# Mutating an antibody Fv against a clostridial metallopeptidase family protein

The site on this target, a metallopeptidase family protein from Clostridia, poses a mixed chemical problem. A helix carries acidic side chains among aliphatic ones, strands offer both hydrophobic surface and backbone groups, and a loop holds a serine between two prolines. A binder has to cover nonpolar surface while replacing the hydrogen bonds that polar groups lose as water leaves.

Target sequence: MSVISIERFGDILDELAQELPGEFYDELNLGVCLEPSPKLHPQARGNDLYILGEYSCSSMGRGVVIYYGSFERLFGDLSEDGLKDEIRKTLRHEFRHHMEGRAGERGLEIEDENNLKGYLNS

Starting Fv: VH: EVQLQESGAELVRPGTSVKMSCKAAGYTFTKYWMGWVKQRPGHGLEWIGDIDPRNGGTNYNEKFKGKATLTADTSSSTAYMQLSSLTSEDSALYYCARSKSRFIRIFAYWGQGTLVTVSA VL: DIVMTQSPASLSASVGETVTITCRASENIYQNLTWYQQKQGKSPQLLVYNRDDLAEGVPSRFSGSGSGTQFSLKINSLQPEDFGSYYCQHMYFLLYTFGTGTKLEIK

Computed backbone of the complex, before any changes:
């Protein structure tokens, strides 16, 4: 099913994570985790709305999850370069959540809510 | 070659604390998470927590919050676990284990284990 | 919380036989399953991850399979060095859950 292995995906993710300034990792005590499984959005009407990444902020701390299985399901046909572009976008999106969460801003949360509303109304 | 050398066996009394170590070699200590796992006969394997040595970030199994404290010393490439308020339930073999990669956080490399015996 | 249950708890087999150990998850975990091997008196070792990817140095007589809630570890042509305990594991978002374990004994 996978176009690239989870190991190769992890290597790409590491390269992309190194592109970010070190300060972006401040207060990210739970770090970044690459999950093998996909995550279907709770409001999906079929196998068509997957979560690629997730930013968590809880009493345990702050962390980022990247769902290898979601990429496999949604982007299995992309070239490795195309896949790398999608991973970069996802990783930076989750870190922007982190930066906004630390600053008390809600811009990306509102954007994500609007995208979900668009999906539900189509 | 990745090597994890754990500290020696401990024989301790109930109500005390113990601190064990896991010295890492053969890789860049700060690039990987270090986990800790408990093994008792009849209870299998239990995850205790893990630590990112780069920044000291920790994640604990709820069962072990208040029992275990994870730290790391980057200058000596050594991870530590302290167990507090020891009881007979804490008698076990304790492993340190390094993640497979920076982000693939399953346990690919294991220490030899530290045996802790709590004698009433 | 996800519960990981292995069966059988204990298994005896002869060298050369093919054996299968199963792991059941209490809910769908897709392919997110890891297997560890613990030989007698030794530390656990990573055997299989992401359901069917063999760890470095693991012989091809080992194979993982399954999906959803039912998973299997198969050992073809059992060798003397294969006896010990086997643990499945699932990790979801910073929570590690080990299976109950299967002890494989050589007749």
């Amino acid at each position: 099913m996978s176009v690239i292995s989870i190991e190769r995906f992890g290597d790409i993710l590491d390269e992309l994570a190194q592109e970010l300034p070190g300060e972006f990792y401040d207060e990210l005590n739970l770090g970044v985790c690459l999950e093998p499984s996909p995550k279907l959005h709770p409001q999906a009407r079929g196998n068509d709305l997957y979560i690629l990444g997730e930013y968590s902020c809880s009493s345990m701390g702050r962390g980022v999850v990247i769902y290898y299985g979601s990429f496999e399901r949604l982007f299995g046909d992309l070239s490795e370069d195309g896949l790398k572009d999608e991973i970069r976008k996802t990783l930076r999106h989750e870190f922007r959540h982190h930066m906004e969460g630390r600053a008390g801003e809600r811009g990306l949360e509102i954007e994500d809510e609007n995208n979900l509303k668009g999906y539900l109304n189509s | 070659e990745v090597q994890l050398q754990e500290s020696g066996a401990e024989l301790v009394r109930p109500g005390t604390s113990v601190k064990m170590s896991c010295k890492a070699a053969g890789y860049t200590f700060t690039k990987y998470w270090m986990g800790w796992v408990k093994q008792r006969p009849g209870h299998g394997l239990e995850w205790i927590g893990d630590i990112d040595p780069r920044n000291g970030g920790t994640n604990y199994n709820e069962k072990f919050k208040g029992k275990a404290t994870l730290t790391a010393d980057t200058s000596s490439s050594t991870a530590y676990m302290q167990l507090s308020s020891l009881t007979s339930e804490d008698s076990a073999l304790y492993y340190c284990a390094r993640s497979k990669s920076r982000f693939i956080r399953i346990f690919a490399y294991w220490g030899q284990g530290t045996l802790v015996t709590v004698s009433a | 919380d996800i519960v990981m249950t292995q069966s059988p708890a204990s298994l005896s087999a002869s060298v050369g036989e093919t054996v299968t150990i199963t792991c059941r998850a209490s809910e769908n975990i897709y392919q997110n399953l890891t297997w560890y091997q613990q030989k007698q008196g030794k530390s656990p070792q990573l055997l299989v991850y992401n359901r069917d990817d063999l760890a470095e140095g693991v012989p091809s007589r080992f194979s993982g399979s399954g999906s959803g809630t039912q998973f299997s570890l198969k050992i073809n042509s059992l060798q003397p060095e294969d006896f010990g305990s086997y643990y499945c594991q699932h990790m979801y978002f910073l929570l590690y859950t080990f299976g109950t374990g299967t002890k494989l004994e050589i007749k």

Every structure and outcome below is computed, and none rests on a binding measurement. Numbering is sequential along each chain, with binder residues marked heavy or light.

At the start, heavy F103 and I104 in CDR-H3 lie against the target helix and its neighbouring strand. Heavy W33, heavy R105 and light L94 meet target L30, while CDR-L1 lies along target P36, S37 and P38.

1. Were the binder to take on light Q31P, the predicted result would be a loss of binding. The CDR-L1 glutamine grazes target P36, P38 and E72, whereas proline only grazes S37. These marginal contacts explain little, though proline may constrain the loop unfavorably. The starting design remains the running best.

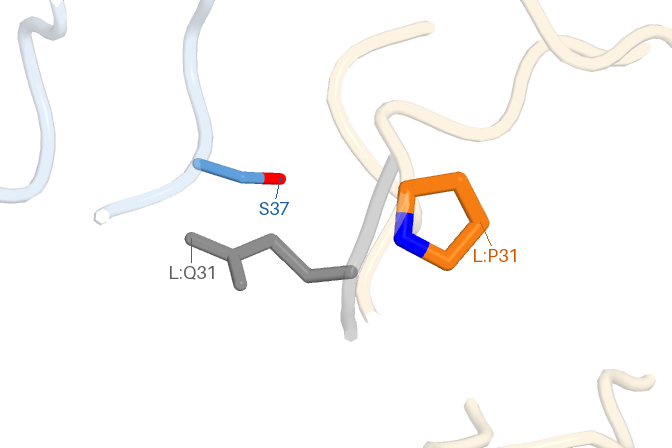
Light Q31P near target S37, with the old binder laid onto the new pose, the old side chain gray, the new one orange and the target blue. In every panel, a dashed line is a polar contact in that particular model; the text goes by what most predictions agree on, which may be fewer bonds.

2. Next is heavy T58K + heavy K100R + light Q31M, which is predicted to hurt binding. Heavy R100 keeps the salt bridge to target E7, and the other two positions stay at the fringe of the interface. The contacts show no clear cause, and the variant is dropped.

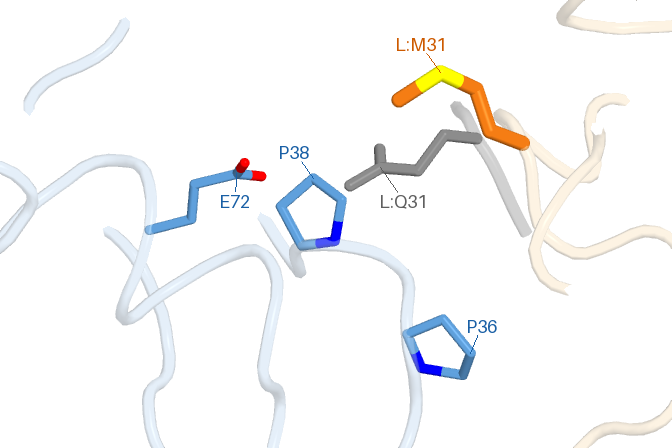
Light Q31M with target P36, P38 and E72.

3. For heavy K31R + heavy F103H + light F93L, computed target engagement improves on the running best. Heavy H103 gives up target A17 but retains the packing against L13, D14 and V32 and the backbone pairing with L34. It adds hydrogen bonds to target D14 and the V32 backbone, so a polar ring plausibly suits this partly polar spot. Light L93 keeps only target V65, heavy R31 has no steady partner, and heavy R102 loses its salt bridge to target D14. No single mutation can take the credit, and all three carry forward.

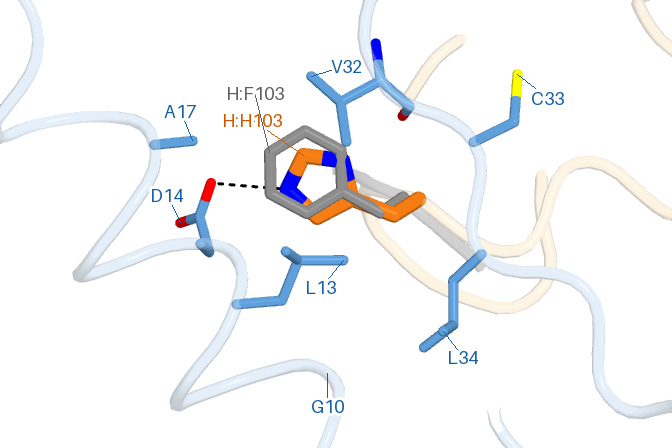
Heavy F103H with target L13, D14, A17, V32 and L34.

4. With heavy R102T + light L93N + light L95P, the modelled hold on the target loosens sharply. The two CDR-L3 leucines rest on target V65 and M60 in the running best, while heavy R102 only brushes target D14. The variant cannot be placed reliably, so lost hydrophobic packing or a distorted loop is only a guess. It is dropped.

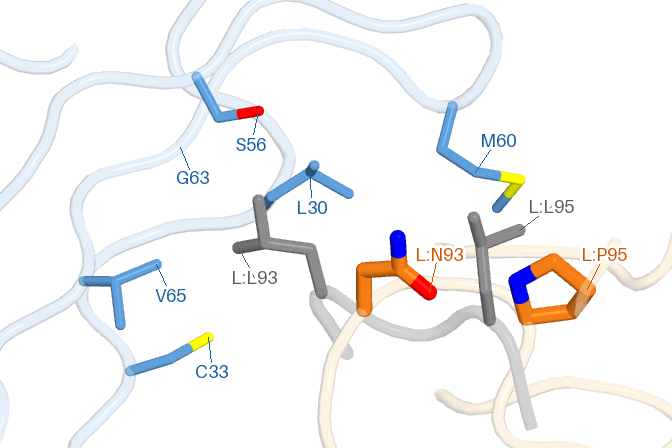
Light L93N + light L95P, laid onto the earlier design's pose, with target S56, M60 and V65.

5. Incorporating light L94F is expected to boost affinity. Leucine at this CDR-L3 position reaches only target L30, whereas phenylalanine also covers C33, G63 and V65. The broad ring appears to fill a hydrophobic patch that leucine leaves open. Nearby, heavy N59 trades hydrogen bonds with target N29 for packing on L30, and the heavy T58 backbone takes up target N29. This becomes the running best.

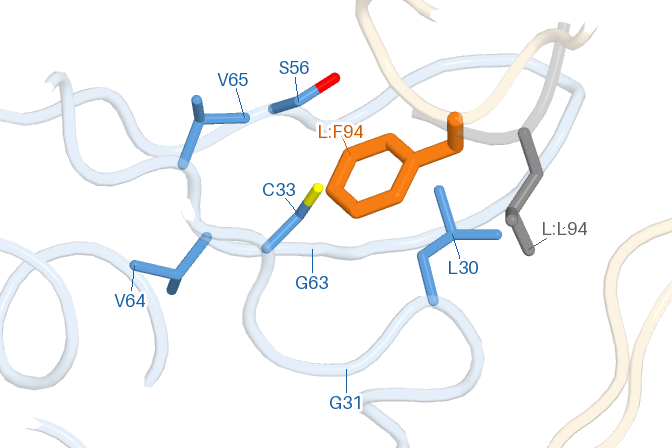
Light L94F with target L30, C33, G63 and V65.

6. The binder carrying heavy R105A + light Q31N + light Y92S falls far below the running best in predicted binding. Each original residue makes a hydrogen bond: heavy R105 to the target L30 backbone, light Q31 to the target P36 backbone, and light Y92 to target K39. No trustworthy pose emerges, and the damage cannot be apportioned. The variant is dropped.

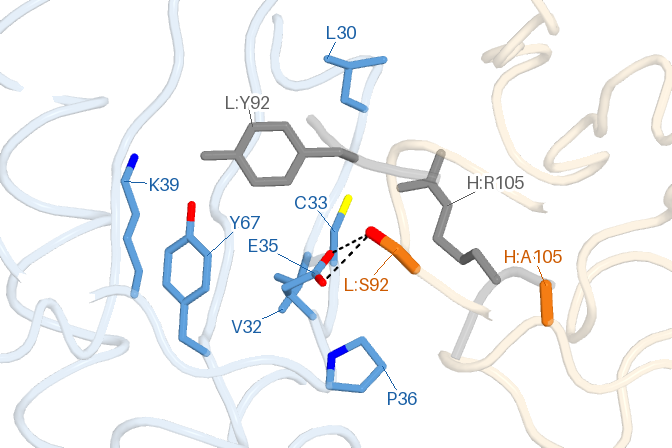
Heavy R105A + light Y92S with target L30, C33, E35 and K39.

7. Were heavy W33M + heavy R105I + light N50W adopted, a large loss of binding would be expected. Light W50 gains packing on target I6 and P36, but neither new heavy residue holds a steady contact. Losing their grip on target L30, G31 and C33 probably outweighs the gain. The running best stands.

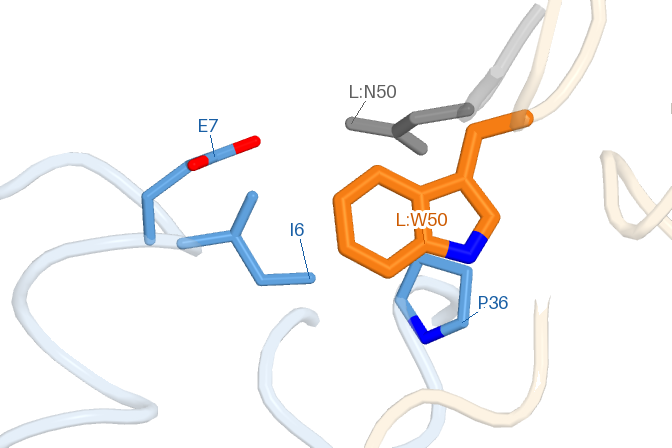
Light N50W with target I6, E7 and P36.

8. Consider light Y30L + light Q31W + light N50M, which leaves predicted binding about the same. Light L30 covers target S37 and P38 as tyrosine does. Light W31 exchanges a hydrogen bond to the target P36 backbone for packing on that same pair, and light M50 reaches target I6, P36 and Y68. The added packing brings no net benefit, and the variant is not kept.

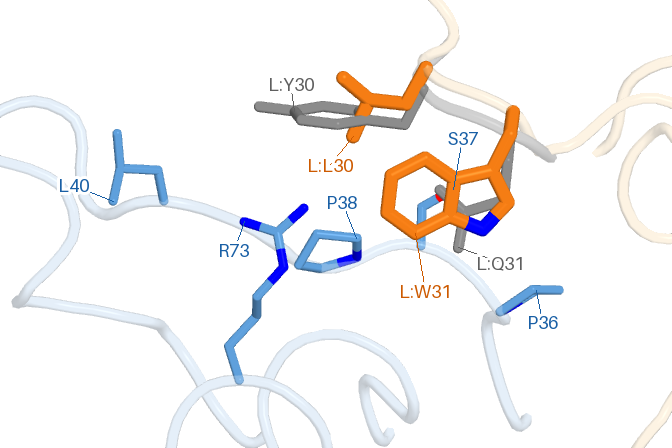
Light Q31W + light Y30L with target P36, S37 and P38.

9. For light Y30P, modelled engagement is comparable to the running best. Proline gives up the packing on target S37 and P38, while light Q31 shifts its hydrogen bonding from target P36 to S37. Either the ring contributes little or the shift compensates. Tyrosine stays.

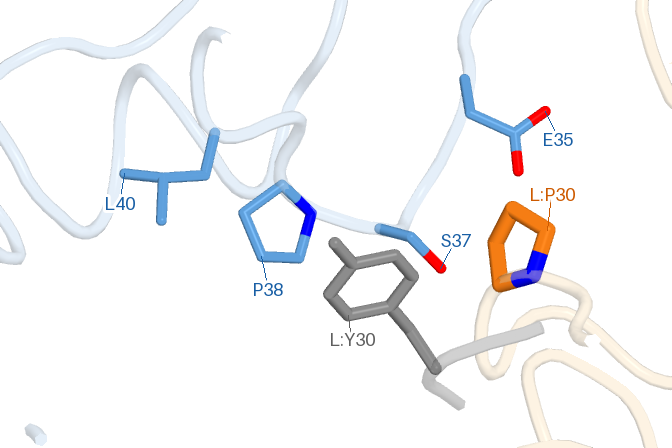
Light Y30P with target E35, S37 and P38.

10. With heavy T58E + heavy R105I + light F94I, the predicted hold loosens greatly. Heavy E58 loses the backbone hydrogen bond to target N29, and heavy I105 still touches target C33 but cannot bond to the L30 backbone. Light I94 retains only target L30, and heavy W33 comes away from target L30 and G31. Several supports around one loop fail together, which probably explains the size of the loss. The variant is dropped.

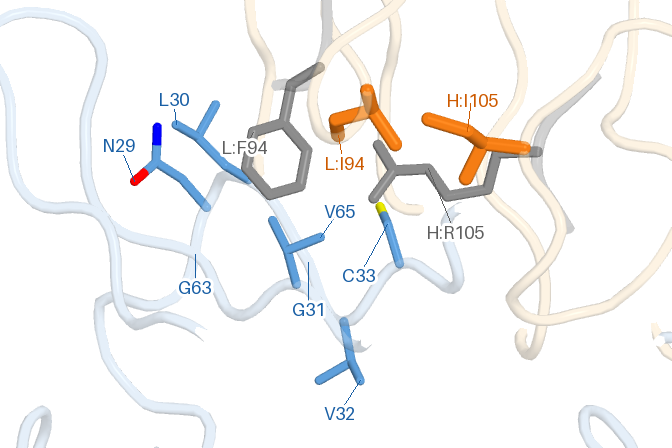
Light F94I + heavy R105I with target L30, C33, G63 and V65.

11. Incorporating light F94V is expected to reduce affinity. Valine only skims target L30 and M60, giving up the ring's contacts with C33, G63 and V65. It is hydrophobic but apparently too short to span the patch. Phenylalanine stays.

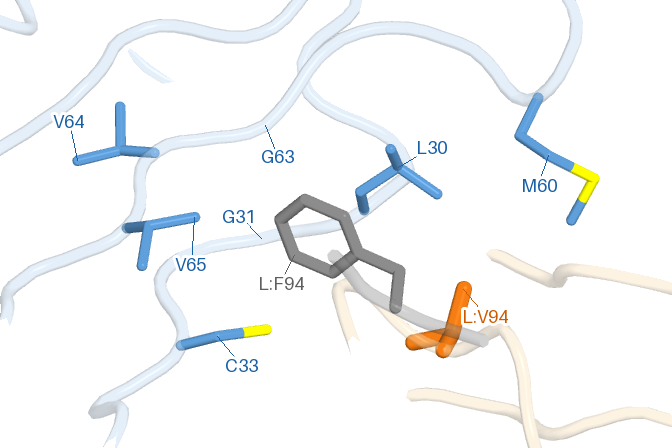
Light F94V with target L30, C33, M60 and V65.

12. The binder carrying light Q31N outperforms the running best in predicted binding. Glutamine bonds to the target P36 backbone, whereas the shorter asparagine rests against P36 and bonds to the S37 backbone, which suggests a closer fit to this loop. Elsewhere, heavy H103 bonds to target D14 and light F94 reaches target V64, though light N32 loses its bond to target E35. The mutation carries forward, and its success alone points to the accompanying mutations as the trouble in variant 6.

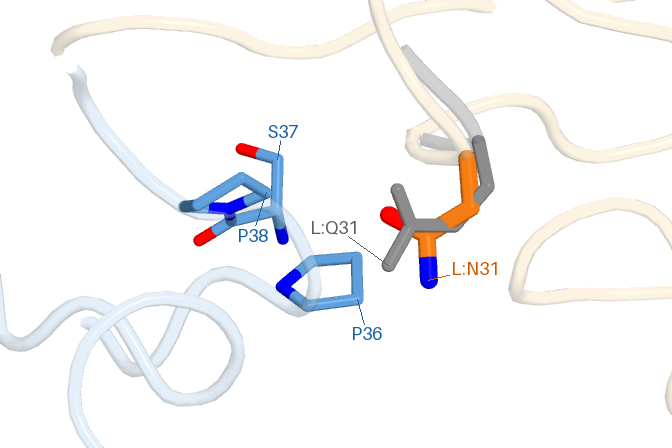
Light Q31N with target P36, S37 and P38.

13. Were the binder to take on light F94L, the computed result would be weaker binding. The restored leucine keeps target L30 but loses C33, G63, V64 and V65. This mirrors variant 5 in a new background and supports the inference that the ring's reach matters. The running best stands.

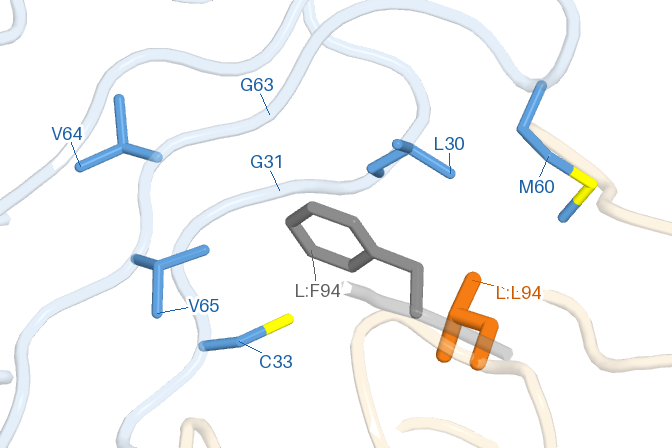
Light F94L with target L30, C33, G63, V64 and V65.

14. Next is light Y30F, which makes little difference to predicted binding. Phenylalanine lies on target S37 and P38 just as tyrosine does, so the hydroxyl appears dispensable. The mutation is not kept.

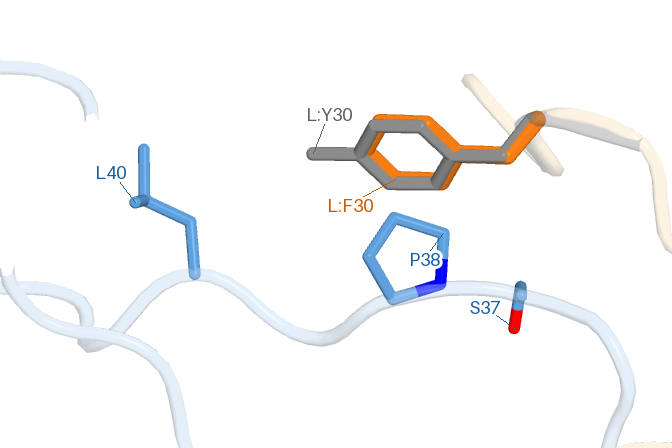
Light Y30F with target S37, P38 and L40.

15. For light Y92F, computed engagement is about level with the running best. Removing this CDR-L3 hydroxyl removes the hydrogen bond to target K39 and leaves glancing contacts with E35, K39 and Y67. The bond may be worth little because water can satisfy lysine equally well. Tyrosine stays.

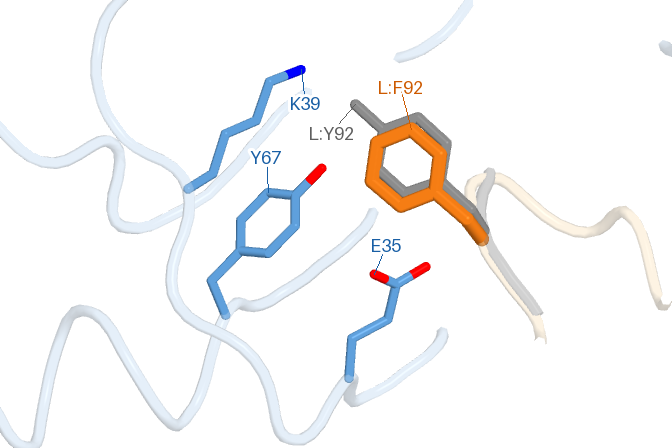
Light Y92F with target E35, K39 and Y67.

16. With heavy R31H + light I29S + light N32L, the modelled hold loosens greatly. Heavy R31 has a salt bridge to target D14 in the running best, and histidine does not maintain it. In CDR-L1, light S29 loses a faint contact, position 32 shifts from target P36 to S37, and light N31 loses both its packing and its hydrogen bond. The lost charge pair, the rearranged loop or both could be responsible. The variant is dropped.

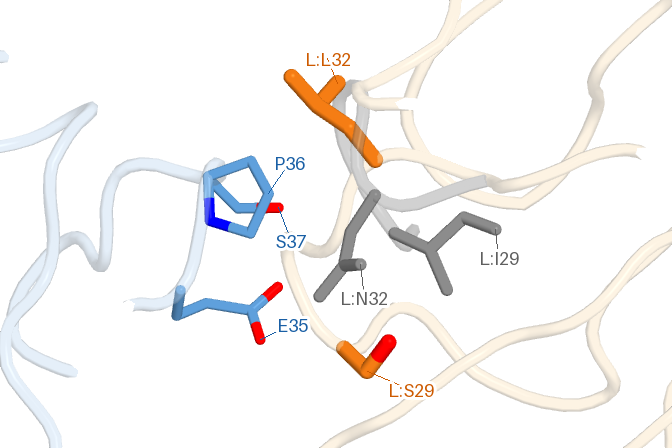
Light N32L + light I29S with target E35, P36 and S37.

17. Incorporating heavy G57T is predicted to reduce affinity. Threonine in CDR-H2 packs against target N29, which glycine hardly reaches, and heavy N59 gains hydrogen bonds there. However, heavy T58 loses its bond to target N29, heavy W33 leaves target G31, and heavy K65 releases the target S59 backbone. The added bulk seems to unsettle neighbouring contacts, and glycine stays.

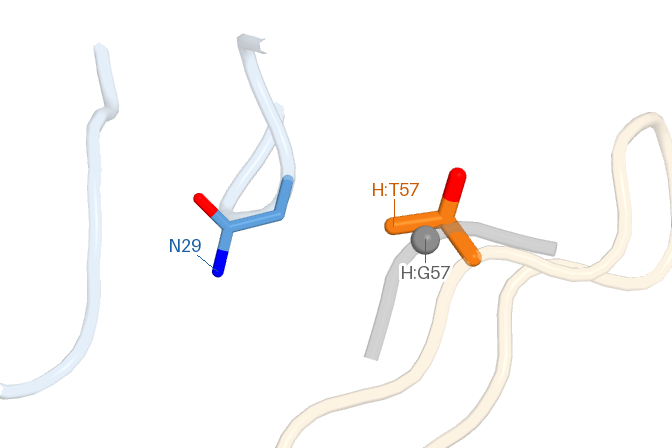
Heavy G57T with target N29.

The overall best is variant 12, which carries heavy K31R + heavy F103H + light Q31N + light F93L + light L94F. It is predicted to bind far better than the start, with a confidently modelled interface.

Final Fv: VH: EVQLQESGAELVRPGTSVKMSCKAAGYTFTRYWMGWVKQRPGHGLEWIGDIDPRNGGTNYNEKFKGKATLTADTSSSTAYMQLSSLTSEDSALYYCARSKSRHIRIFAYWGQGTLVTVSA VL: DIVMTQSPASLSASVGETVTITCRASENIYNNLTWYQQKQGKSPQLLVYNRDDLAEGVPSRFSGSGSGTQFSLKINSLQPEDFGSYYCQHMYLFLYTFGTGTKLEIK

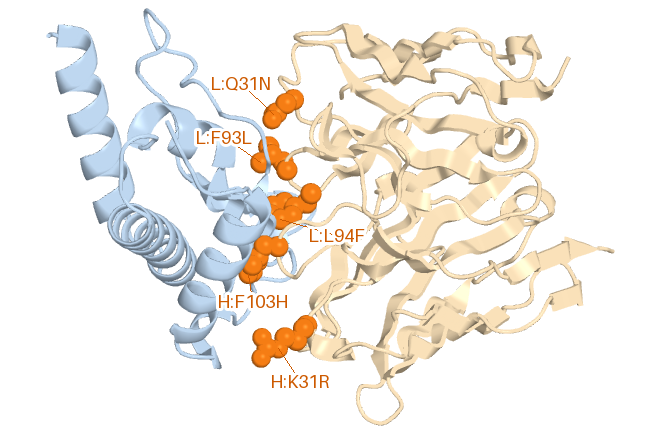
The final complex, with the target pale blue, the binder pale orange and side chains that differ from the start as orange spheres.

The predictions most clearly favor two features, each tested alone. One is phenylalanine at light 94, spanning target L30, C33, G63, V64 and V65. The other is a short amide at light 31, fitted to target P36 and the S37 backbone.

They also favor a polar ring at heavy 103 between target D14 and the V32 to L34 strand, and arginine at heavy 31 near target D14. Around target L30, the preferred design has the tryptophan ring of heavy 33 and the hydrogen-bonding arginine of heavy 105. Evidence for these four positions comes only from combined mutations, although every variant replacing heavy R105 fares far worse.

Light 30 tolerates varied side chains, and light 92 can spare its hydroxyl. The changes to avoid, by these predictions, are smaller aliphatic residues at light 94, proline at light 31, threonine at heavy 57, and combinations that strip contacts from the target loop around L30.